Biochemist: What are we starting from, and how does it sit?

The target, an AbiEi antitoxin transcriptional regulator, possibly just one domain: MKLNKNEEWIISYLKGKDYVSPSVIGKTHSQAFGFSETHHSSWASPICLRLVKKGLLLRNDKGHYKLNEI

The starting nanobody, numbered sequentially along its chain: QVKLEESGGGLVQAGGSLRLSCAASGSVSRIFDVGWFRQAPGKEREFVADILWSSGGTYYADSVKGRFTIYRDNYKNTVYLQMNSLKPEDTAVYYCNARDLDEPVQYWGQGTQVTVSS

A model of the two together, with the target as the first chain:
């Protein structure tokens, strides 16, 4: 399965973590790469939802994400 | 690749207005957002305003809220920053910036000088 670099980063970031909100995921990504600290959830949510559809993440009732570690 | 080209800077008196333009070309479908940063002499570059490329959602720094408006012309792949009620503190080089959708990469324009005299 081929993943883009932002998808790969999210998977790597979530290793060993419990559920994380899209706001925290987006903020952490922006801080790590020196981007503007805006639109955190708008950045993270579409990517995380694609990864859920690919079976790589789980999504809980609050719309938070973690790795699907079968 | 995305290429950004700024224009519209200049000299203006306090209380005046300017409109900056940021024209995007190249692989514009790869743009997540376009924003403006500014840097005054001896200061760190600071965020000004940002707009989501597809949906048009906007964000503003507190120091410019109510005075500056960011908007996009989808027809021209151009983002504008309308700057009203300008103050000497707004004097800076203004840089256009865009983030890539798929990679941890951002693009910068060359900068345009805005000078607000008292």
């Amino acid at each position: 399965m081929k993943l883009n670099k932002n998808e790969e980063w999210i998977i790597s970031y979530l290793k060993g973590k419990d559920y994380v909100s899209p706001s925290v995921i987006g903020k952490t990504h922006s801080q790590a790469f020196g981007f503007s600290e805006t639109h955190h959830s708008s950045w993270a949510s579409p990517i995380c939802l694609r990864l859920v559809k690919k079976g790589l993440l789980l999504r809980n009732d609050k719309g938070h994400y973690k790795l699907n570690e079968i | 690749q995305v290429k950004l080209e700024e224009s519209g800077g200049g000299l203006v008196q306090a209380g005046g207005s300017l409109r900056l333009s940021c024209a995007a070309s190249g692989s514009v479908s790869r743009i997540f957002d376009v924003g403006w940063f500014r840097q005054a002499p001896g200061k760190e570059r600071e965020f000004v305003a940002d707009i989501l490329w597809s949906s048009g959602g906007t964000y503003y720094a507190d120091s410019v809220k109510g005075r500056f408006t960011i908007y996009r012309d989808n027809y021209k792949n151009t983002v504008y920053l309308q700057m009203n009620s300008l103050k000497p503190e707004d004097t800076a080089v203004y840089y256009c910036n865009a983030r890539d959708l798929d990679e941890p990469v951002q693009y910068w324009g060359q900068g345009t000088q805005v000078t607000v005299s008292s």

Structural biologist: Every structure and outcome here is computed, with no binding measurements behind it. The nanobody covers a target loop containing Phe35, Ser36, Thr38 and His39, plus the neighbouring helices. In CDR1, Phe32 rests against target His39, Ser42 and Trp43. In CDR2, Asp50 hydrogen-bonds to target Thr38 and His39, with Leu52 and Tyr59 alongside, while framework Phe37 and Phe47 meet target Ser36. In CDR3, Arg99 bonds to target Ser30 and the loop, residues 101 to 104 run past target Asn4, Lys5 and Asn6, and Pro104 also contacts target Phe33 and Phe35.

Biochemist: The first trial changes the nanobody's aspartate 33 to asparagine and leucine 52 to alanine. What happens?

Structural biologist: It underperforms badly in silico. Asp33 in CDR1 only grazed target Thr38 and His39, and Leu52 leaned on His39. The variant cannot be placed reliably, so neither the lost charge nor the lost bulk can be singled out.

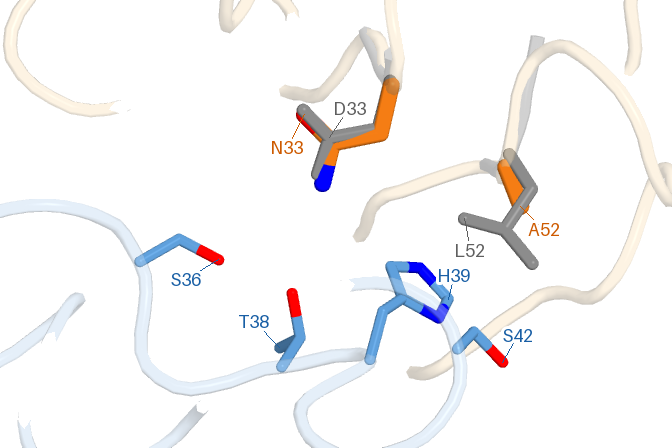
Aspartate 33 to asparagine and leucine 52 to alanine, overlaid on the earlier pose near target Thr38 and His39, with old side chains gray, new ones orange and target residues blue. In every panel, a dashed line is a polar contact in that particular model; a bond that most other predictions lack is treated as absent in the text.

Biochemist: What about arginine 99 to asparagine with aspartate 102 to serine?

Structural biologist: Predicted affinity decreases sharply. Arg99 hydrogen-bonded to target Ser30, Thr38 and the loop backbone, while Asp102 bonded to target Asn4 and paired its backbone with Lys5 and Asn6. No dependable pose emerges. Both replacements are uncharged and shorter, and may fail to reach those side-chain partners.

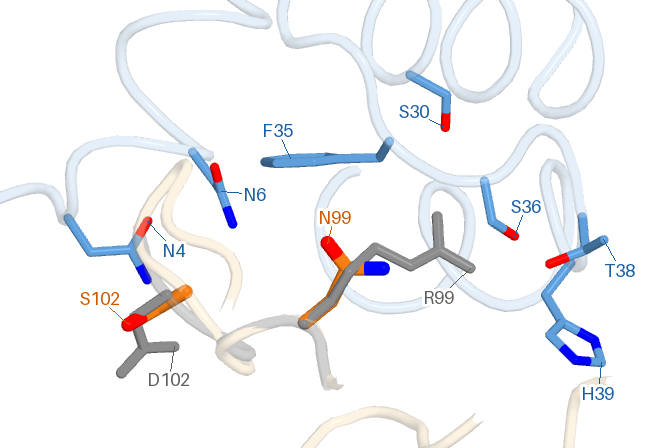
Arginine 99 to asparagine and aspartate 102 to serine, overlaid on the earlier pose near target Asn4, Ser30 and Thr38.

Biochemist: And leucine 52 to alanine with leucine 101 to serine?

Structural biologist: That pair outperforms the starting design in silico and becomes the incumbent. Ala52 only brushes target His39, and Asp50 gains contact with target Thr38. Ser101 keeps the backbone hydrogen bond to target Asn6, which needs no leucine side chain. Arg99 and Asp102 each lose a bond involving backbone, so the contacts do not readily explain the gain. Alanine at 52 is evidently acceptable in this company.

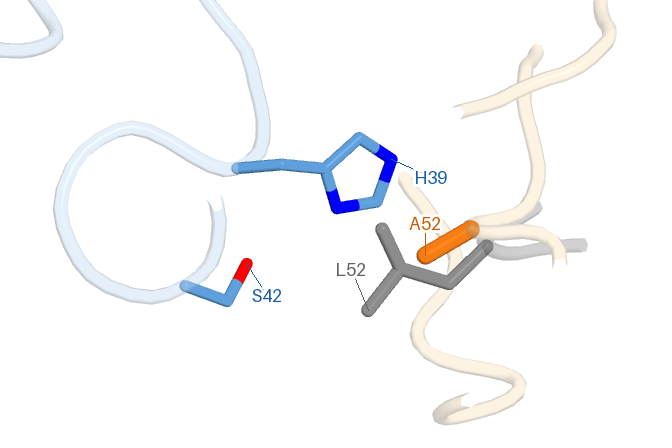
Leucine 52 to alanine, beside target His39 and Ser42.

Biochemist: From there, isoleucine 51 to valine and tyrosine 59 to aspartate?

Structural biologist: The result is far inferior by the score. Position 51 in CDR2 skims target His39 either way. Tyr59 now lies against both target Thr38 and His39, whereas aspartate reaches only Thr38. Trading a broad ring for a short charged group plausibly uncovers the histidine, though the valine may contribute.

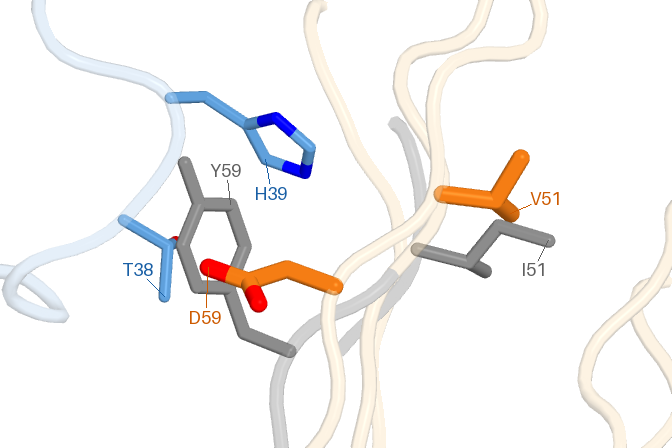
Isoleucine 51 to valine and tyrosine 59 to aspartate, beside target Thr38 and His39.

Biochemist: Suppose the edits are isoleucine 51 to serine and tyrosine 59 to threonine.

Structural biologist: Predicted affinity decreases steeply, and the docking becomes uncertain. Threonine probably cannot span target Thr38 and His39 as the ring did. Ile51 had little target contact, but this position usually faces the nanobody's core, so serine might unsettle CDR2.

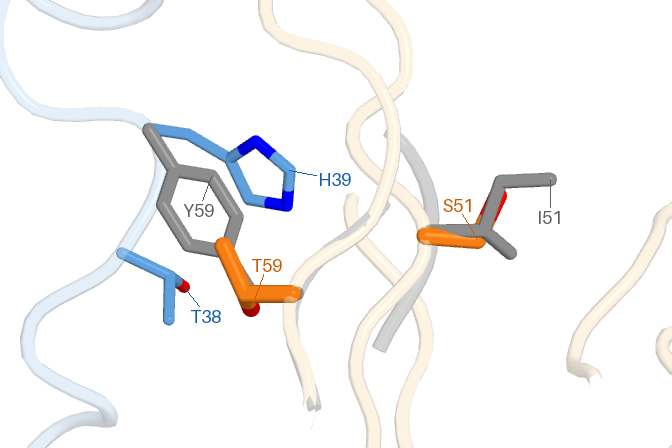
Isoleucine 51 to serine and tyrosine 59 to threonine, overlaid on the earlier pose by target Thr38 and His39.

Biochemist: How do aspartate 33 to threonine and valine 105 to glutamate fare?

Structural biologist: This design is superior by the score, and both edits join the incumbent. Thr33 sits against target His39, as the aspartate had come to do, and position 105 in CDR3 stays at the fringe of target Phe35. The visible change is at Arg99, which gives up its bonds to target Thr38, gains one to His29 and meets Trp43. Removing a nearby negative charge may free the arginine to shift, but neither edit is tested alone.

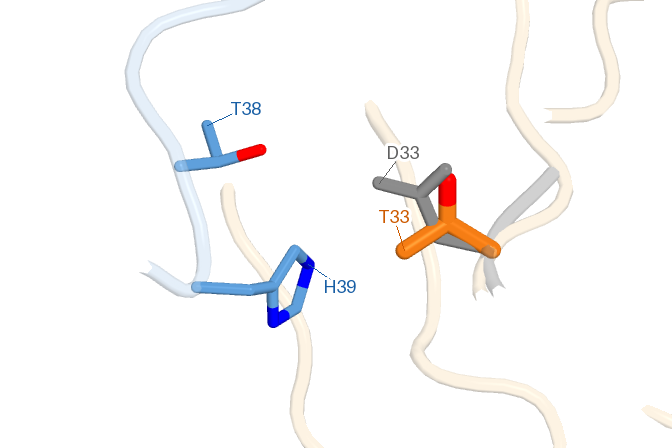
Aspartate 33 to threonine, beside target Thr38 and His39.

Biochemist: Next, phenylalanine 32 to tryptophan and aspartate 50 to glutamate.

Structural biologist: They underperform the incumbent in silico by a wide margin. Trp32 retains target His39 and Trp43 but loses Ser42. Glu50 keeps both hydrogen bonds, yet its packing moves from target Thr38 to His39. Thr33 also loses target His39, and Phe47 loses target Ser36. Two larger side chains may be crowding a snug site.

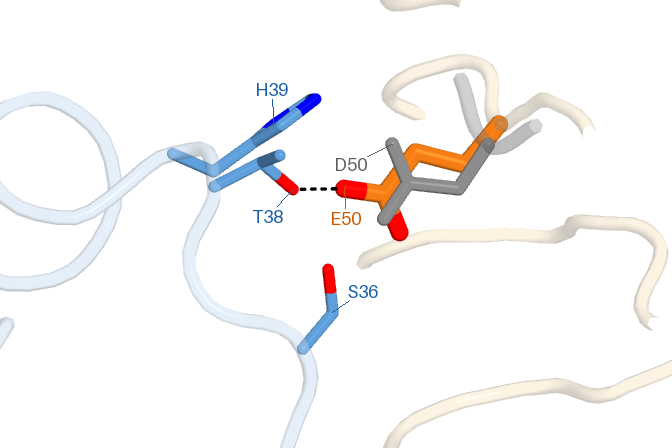
Aspartate 50 to glutamate, beside target Ser36, Thr38 and His39.

Biochemist: What of tyrosine 59 to aspartate with arginine 99 to threonine?

Structural biologist: There is a large decrease in predicted affinity, and no trustworthy pose. The edits remove the ring over target Thr38 and His39, along with the arginine that bonded to target His29 and Ser30 and lay against Phe35 and Trp43. Either loss could be enough.

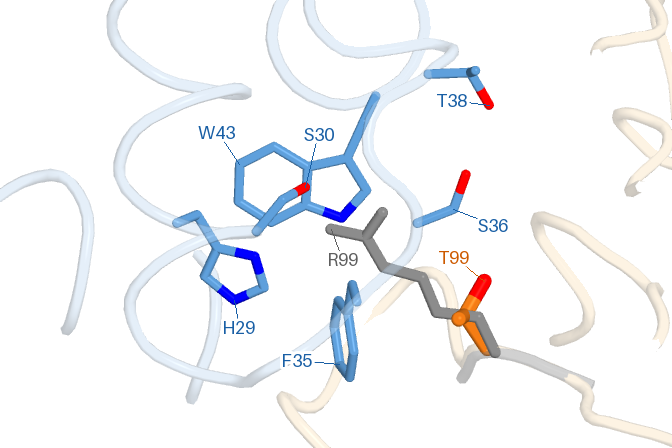
Arginine 99 to threonine, near target His29, Ser30, Phe35 and Trp43.

Biochemist: And alanine 52 to leucine with serine 101 to alanine?

Structural biologist: Those are inferior by the score, though less drastically. Leu52 regains target His39 and adds Ser42, while Ala101 preserves the backbone bond to target Asn6. So extra contact does not guarantee a better prediction. A small residue may suit 52, or a hydroxyl may suit 101; the contacts do not say which.

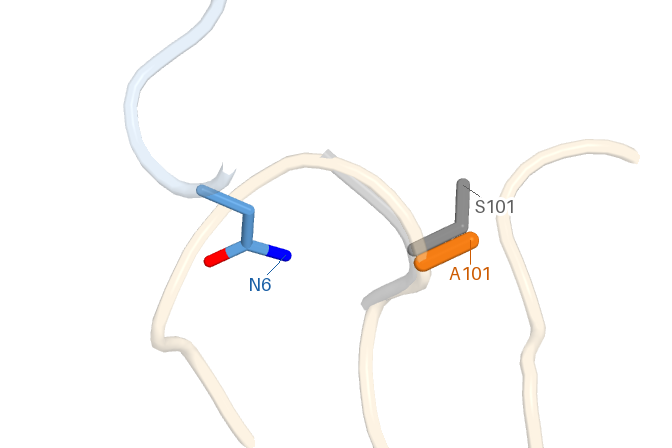
Serine 101 to alanine, beside target Asn6.

Biochemist: Now arginine 99 to phenylalanine and aspartate 102 to threonine.

Structural biologist: This variant heavily underperforms in silico. A ring could in principle suit target Phe35 and Trp43, but it cannot replace arginine's hydrogen bonds to His29 and Ser30. Threonine also removes the carboxylate beside target Asn4. The placement is too uncertain to show new contacts.

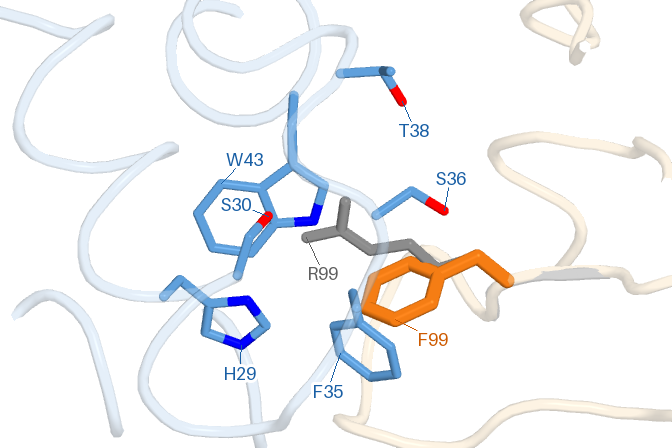
Arginine 99 to phenylalanine, overlaid on the earlier pose near target His29, Ser30, Phe35 and Trp43.

Biochemist: How about arginine 99 to leucine with aspartate 102 to serine?

Structural biologist: Predicted affinity decreases greatly, again without a credible pose. Leucine offers a greasy surface for the target's aromatics but nothing polar for its Ser30. Because Asp102 and its grip on target Asn4 change too, the two costs cannot be separated.

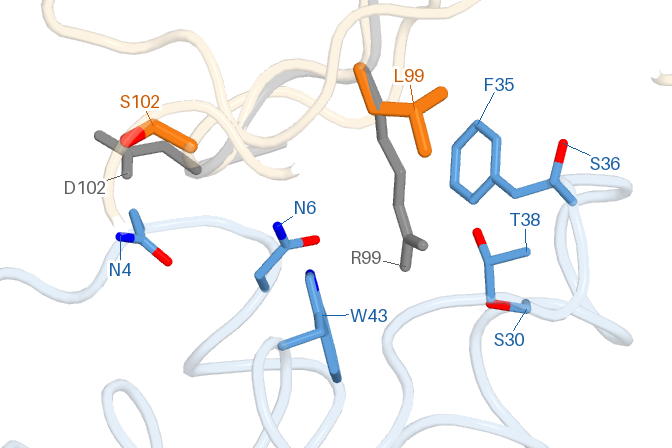
Arginine 99 to leucine and aspartate 102 to serine, overlaid on the earlier pose near target Asn4, Ser30 and Phe35.

Biochemist: Then threonine 33 to serine and arginine 99 to methionine?

Structural biologist: By the score it is greatly inferior, and its orientation is unresolved. Serine removes just a methyl group from the residue touching target His39. Methionine resembles arginine's flexible stem but lacks its charged, hydrogen-bonding tip. With Asp102 intact this time, that tip looks the likelier loss.

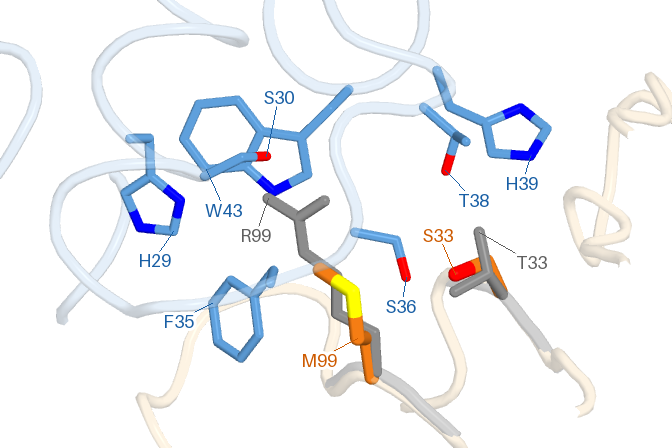
Threonine 33 to serine and arginine 99 to methionine, overlaid on the earlier pose near target His29, Ser30 and His39.

Biochemist: What comes of tyrosine 59 to aspartate and glutamine 106 to lysine?

Structural biologist: A large drop in predicted affinity. Lys106 in CDR3 stays against target Phe35 and adds a salt bridge to Glu37. Asp59 hydrogen-bonds to target Thr38 but leaves His39, and Asp50 shifts its packing from Thr38 to His39. The new polar contacts apparently do not make up for the missing ring, although the lysine's own effect is unknown.

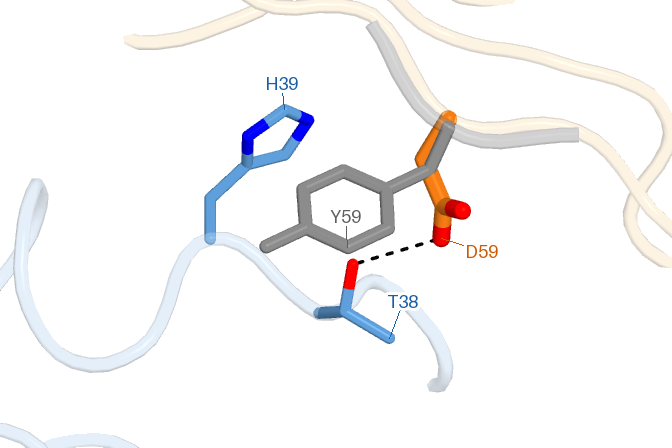
Tyrosine 59 to aspartate, beside target Thr38 and His39.

Biochemist: And threonine 58 to glutamine with proline 104 to leucine?

Structural biologist: The pair falls far below the incumbent by the score, with no reliable docking. Thr58 in CDR2 scarcely reached target His39, whereas Pro104 nestled among target Lys5, Phe33 and Phe35. Proline both fills that niche and stiffens CDR3, so its loss is the more plausible cause.

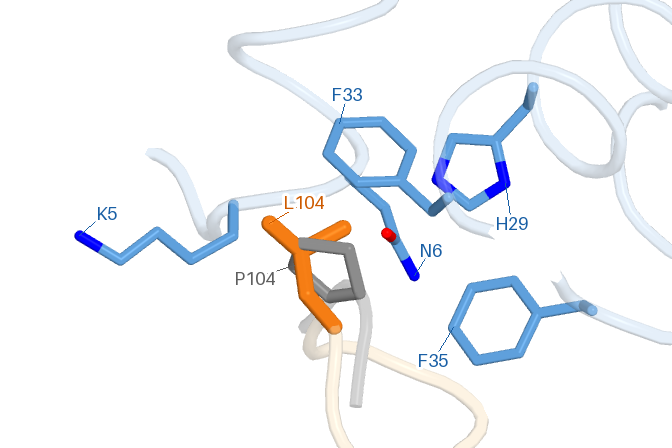
Proline 104 to leucine, near target Lys5, Phe33 and Phe35.

Biochemist: Consider phenylalanine 32 to tyrosine and serine 101 to lysine.

Structural biologist: In silico, that underperforms severely. Tyr32 keeps target His39 and Trp43 and bonds to the Trp43 backbone, but loses Ser42. Lys101 retains the backbone bond to target Asn6, and Asp50 gains a bond to target Ser36. The contacts hardly account for so large a fall, though a positive charge near target Lys5 could be unwelcome.

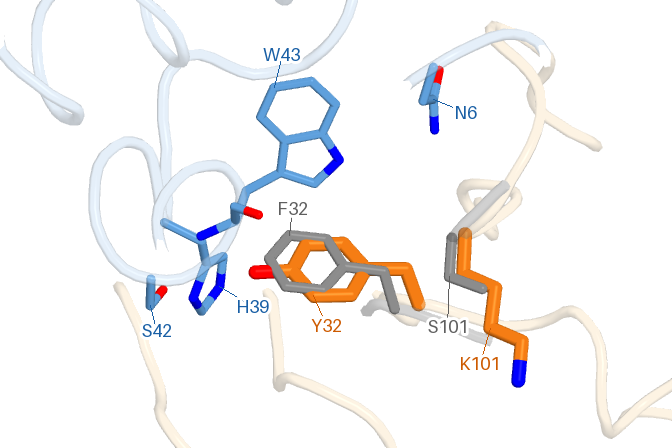
Phenylalanine 32 to tyrosine and serine 101 to lysine, beside target Asn6, His39, Ser42 and Trp43.

Biochemist: What about arginine 99 to phenylalanine with serine 101 to proline?

Structural biologist: Predicted affinity decreases markedly, and no convincing complex forms. Arginine's bonds to target His29 and Ser30 are again impossible. Proline also restricts the backbone and lacks an amide hydrogen, which could disrupt the bond from position 101 to target Asn6.

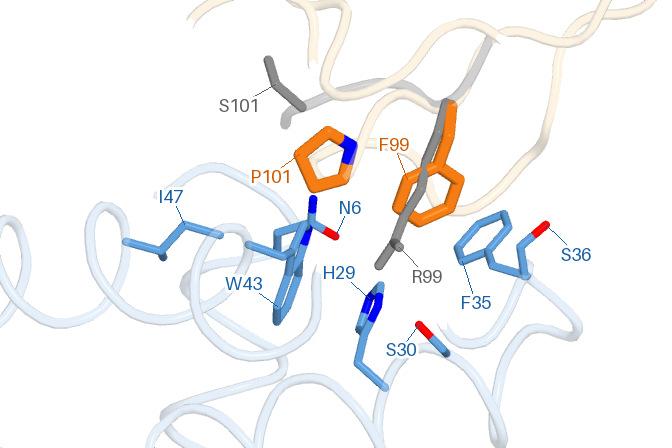
Arginine 99 to phenylalanine and serine 101 to proline, overlaid on the earlier pose near target Asn6, His29 and Ser30.

Biochemist: And phenylalanine 32 to leucine with tyrosine 59 to glutamine?

Structural biologist: That design underperforms in silico, clearly but not drastically. Leu32 keeps target Trp43 but trades His39 and Ser42 for Pro46 and Ile47, while Thr33 picks up target Ser42 and Trp43. Gln59 hydrogen-bonds to target His39, yet both it and Asp50 let go of target Thr38, and Phe47 loses target Ser36. The interface seems to slide toward the helix at the loop's expense.

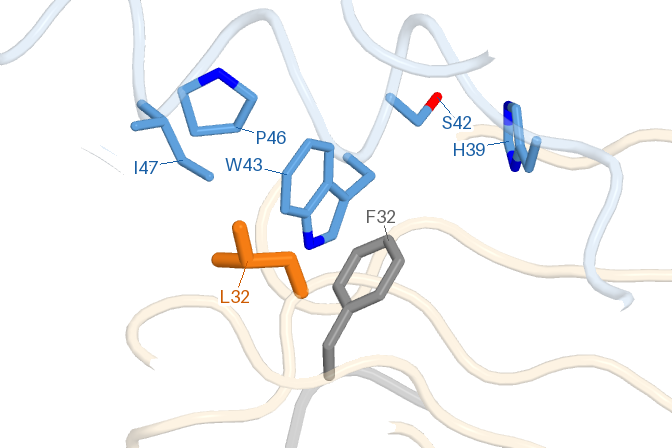
Phenylalanine 32 to leucine, beside target His39, Ser42, Trp43, Pro46 and Ile47.

Biochemist: Which design is best overall?

Structural biologist: The incumbent carrying aspartate 33 to threonine, leucine 52 to alanine, leucine 101 to serine and valine 105 to glutamate. It is far superior to the start by the score, though its predicted interface is only moderately confident.

Its sequence: QVKLEESGGGLVQAGGSLRLSCAASGSVSRIFTVGWFRQAPGKEREFVADIAWSSGGTYYADSVKGRFTIYRDNYKNTVYLQMNSLKPEDTAVYYCNARDSDEPEQYWGQGTQVTVSS

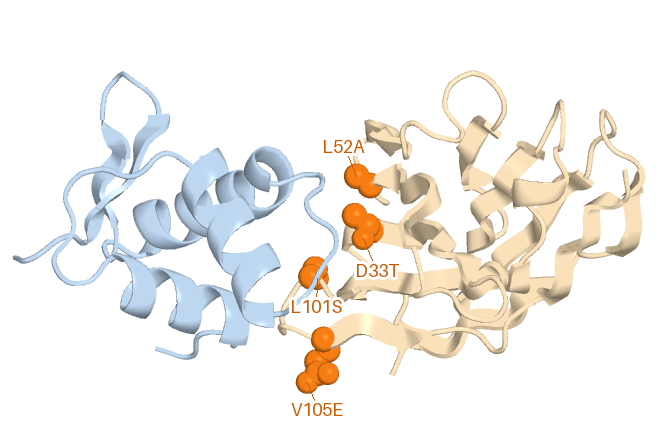
The final complex, with the target pale blue, the nanobody pale orange and side chains that differ from the start as orange spheres.

Biochemist: So what does this target want from a binder?

Structural biologist: All the edits came in pairs, so single-position preferences are inferences. The predictions favor arginine at 99, hydrogen-bonding to target His29 and Ser30 while lying against Phe35 and Trp43; every variant without it loses a dependable pose. Around target Thr38 and His39, they favor a short carboxylate at 50 and tyrosine at 59, with phenylalanine at 32 spanning His39, Ser42 and Trp43. Toward target Asn4, Lys5 and Asn6, they favor a CDR3 backbone free to hydrogen-bond, with Pro104 filling the adjacent niche and Asp102 retained, although 102 only ever changes alongside 99.

The gains come with threonine at 33, small residues at 52 and 101, and glutamate at 105, around an unchanged set of main contact residues. The predictions argue against enlarging 32 and 50 together, putting lysine or proline at 101, or giving up the ring at 59 for a new hydrogen bond.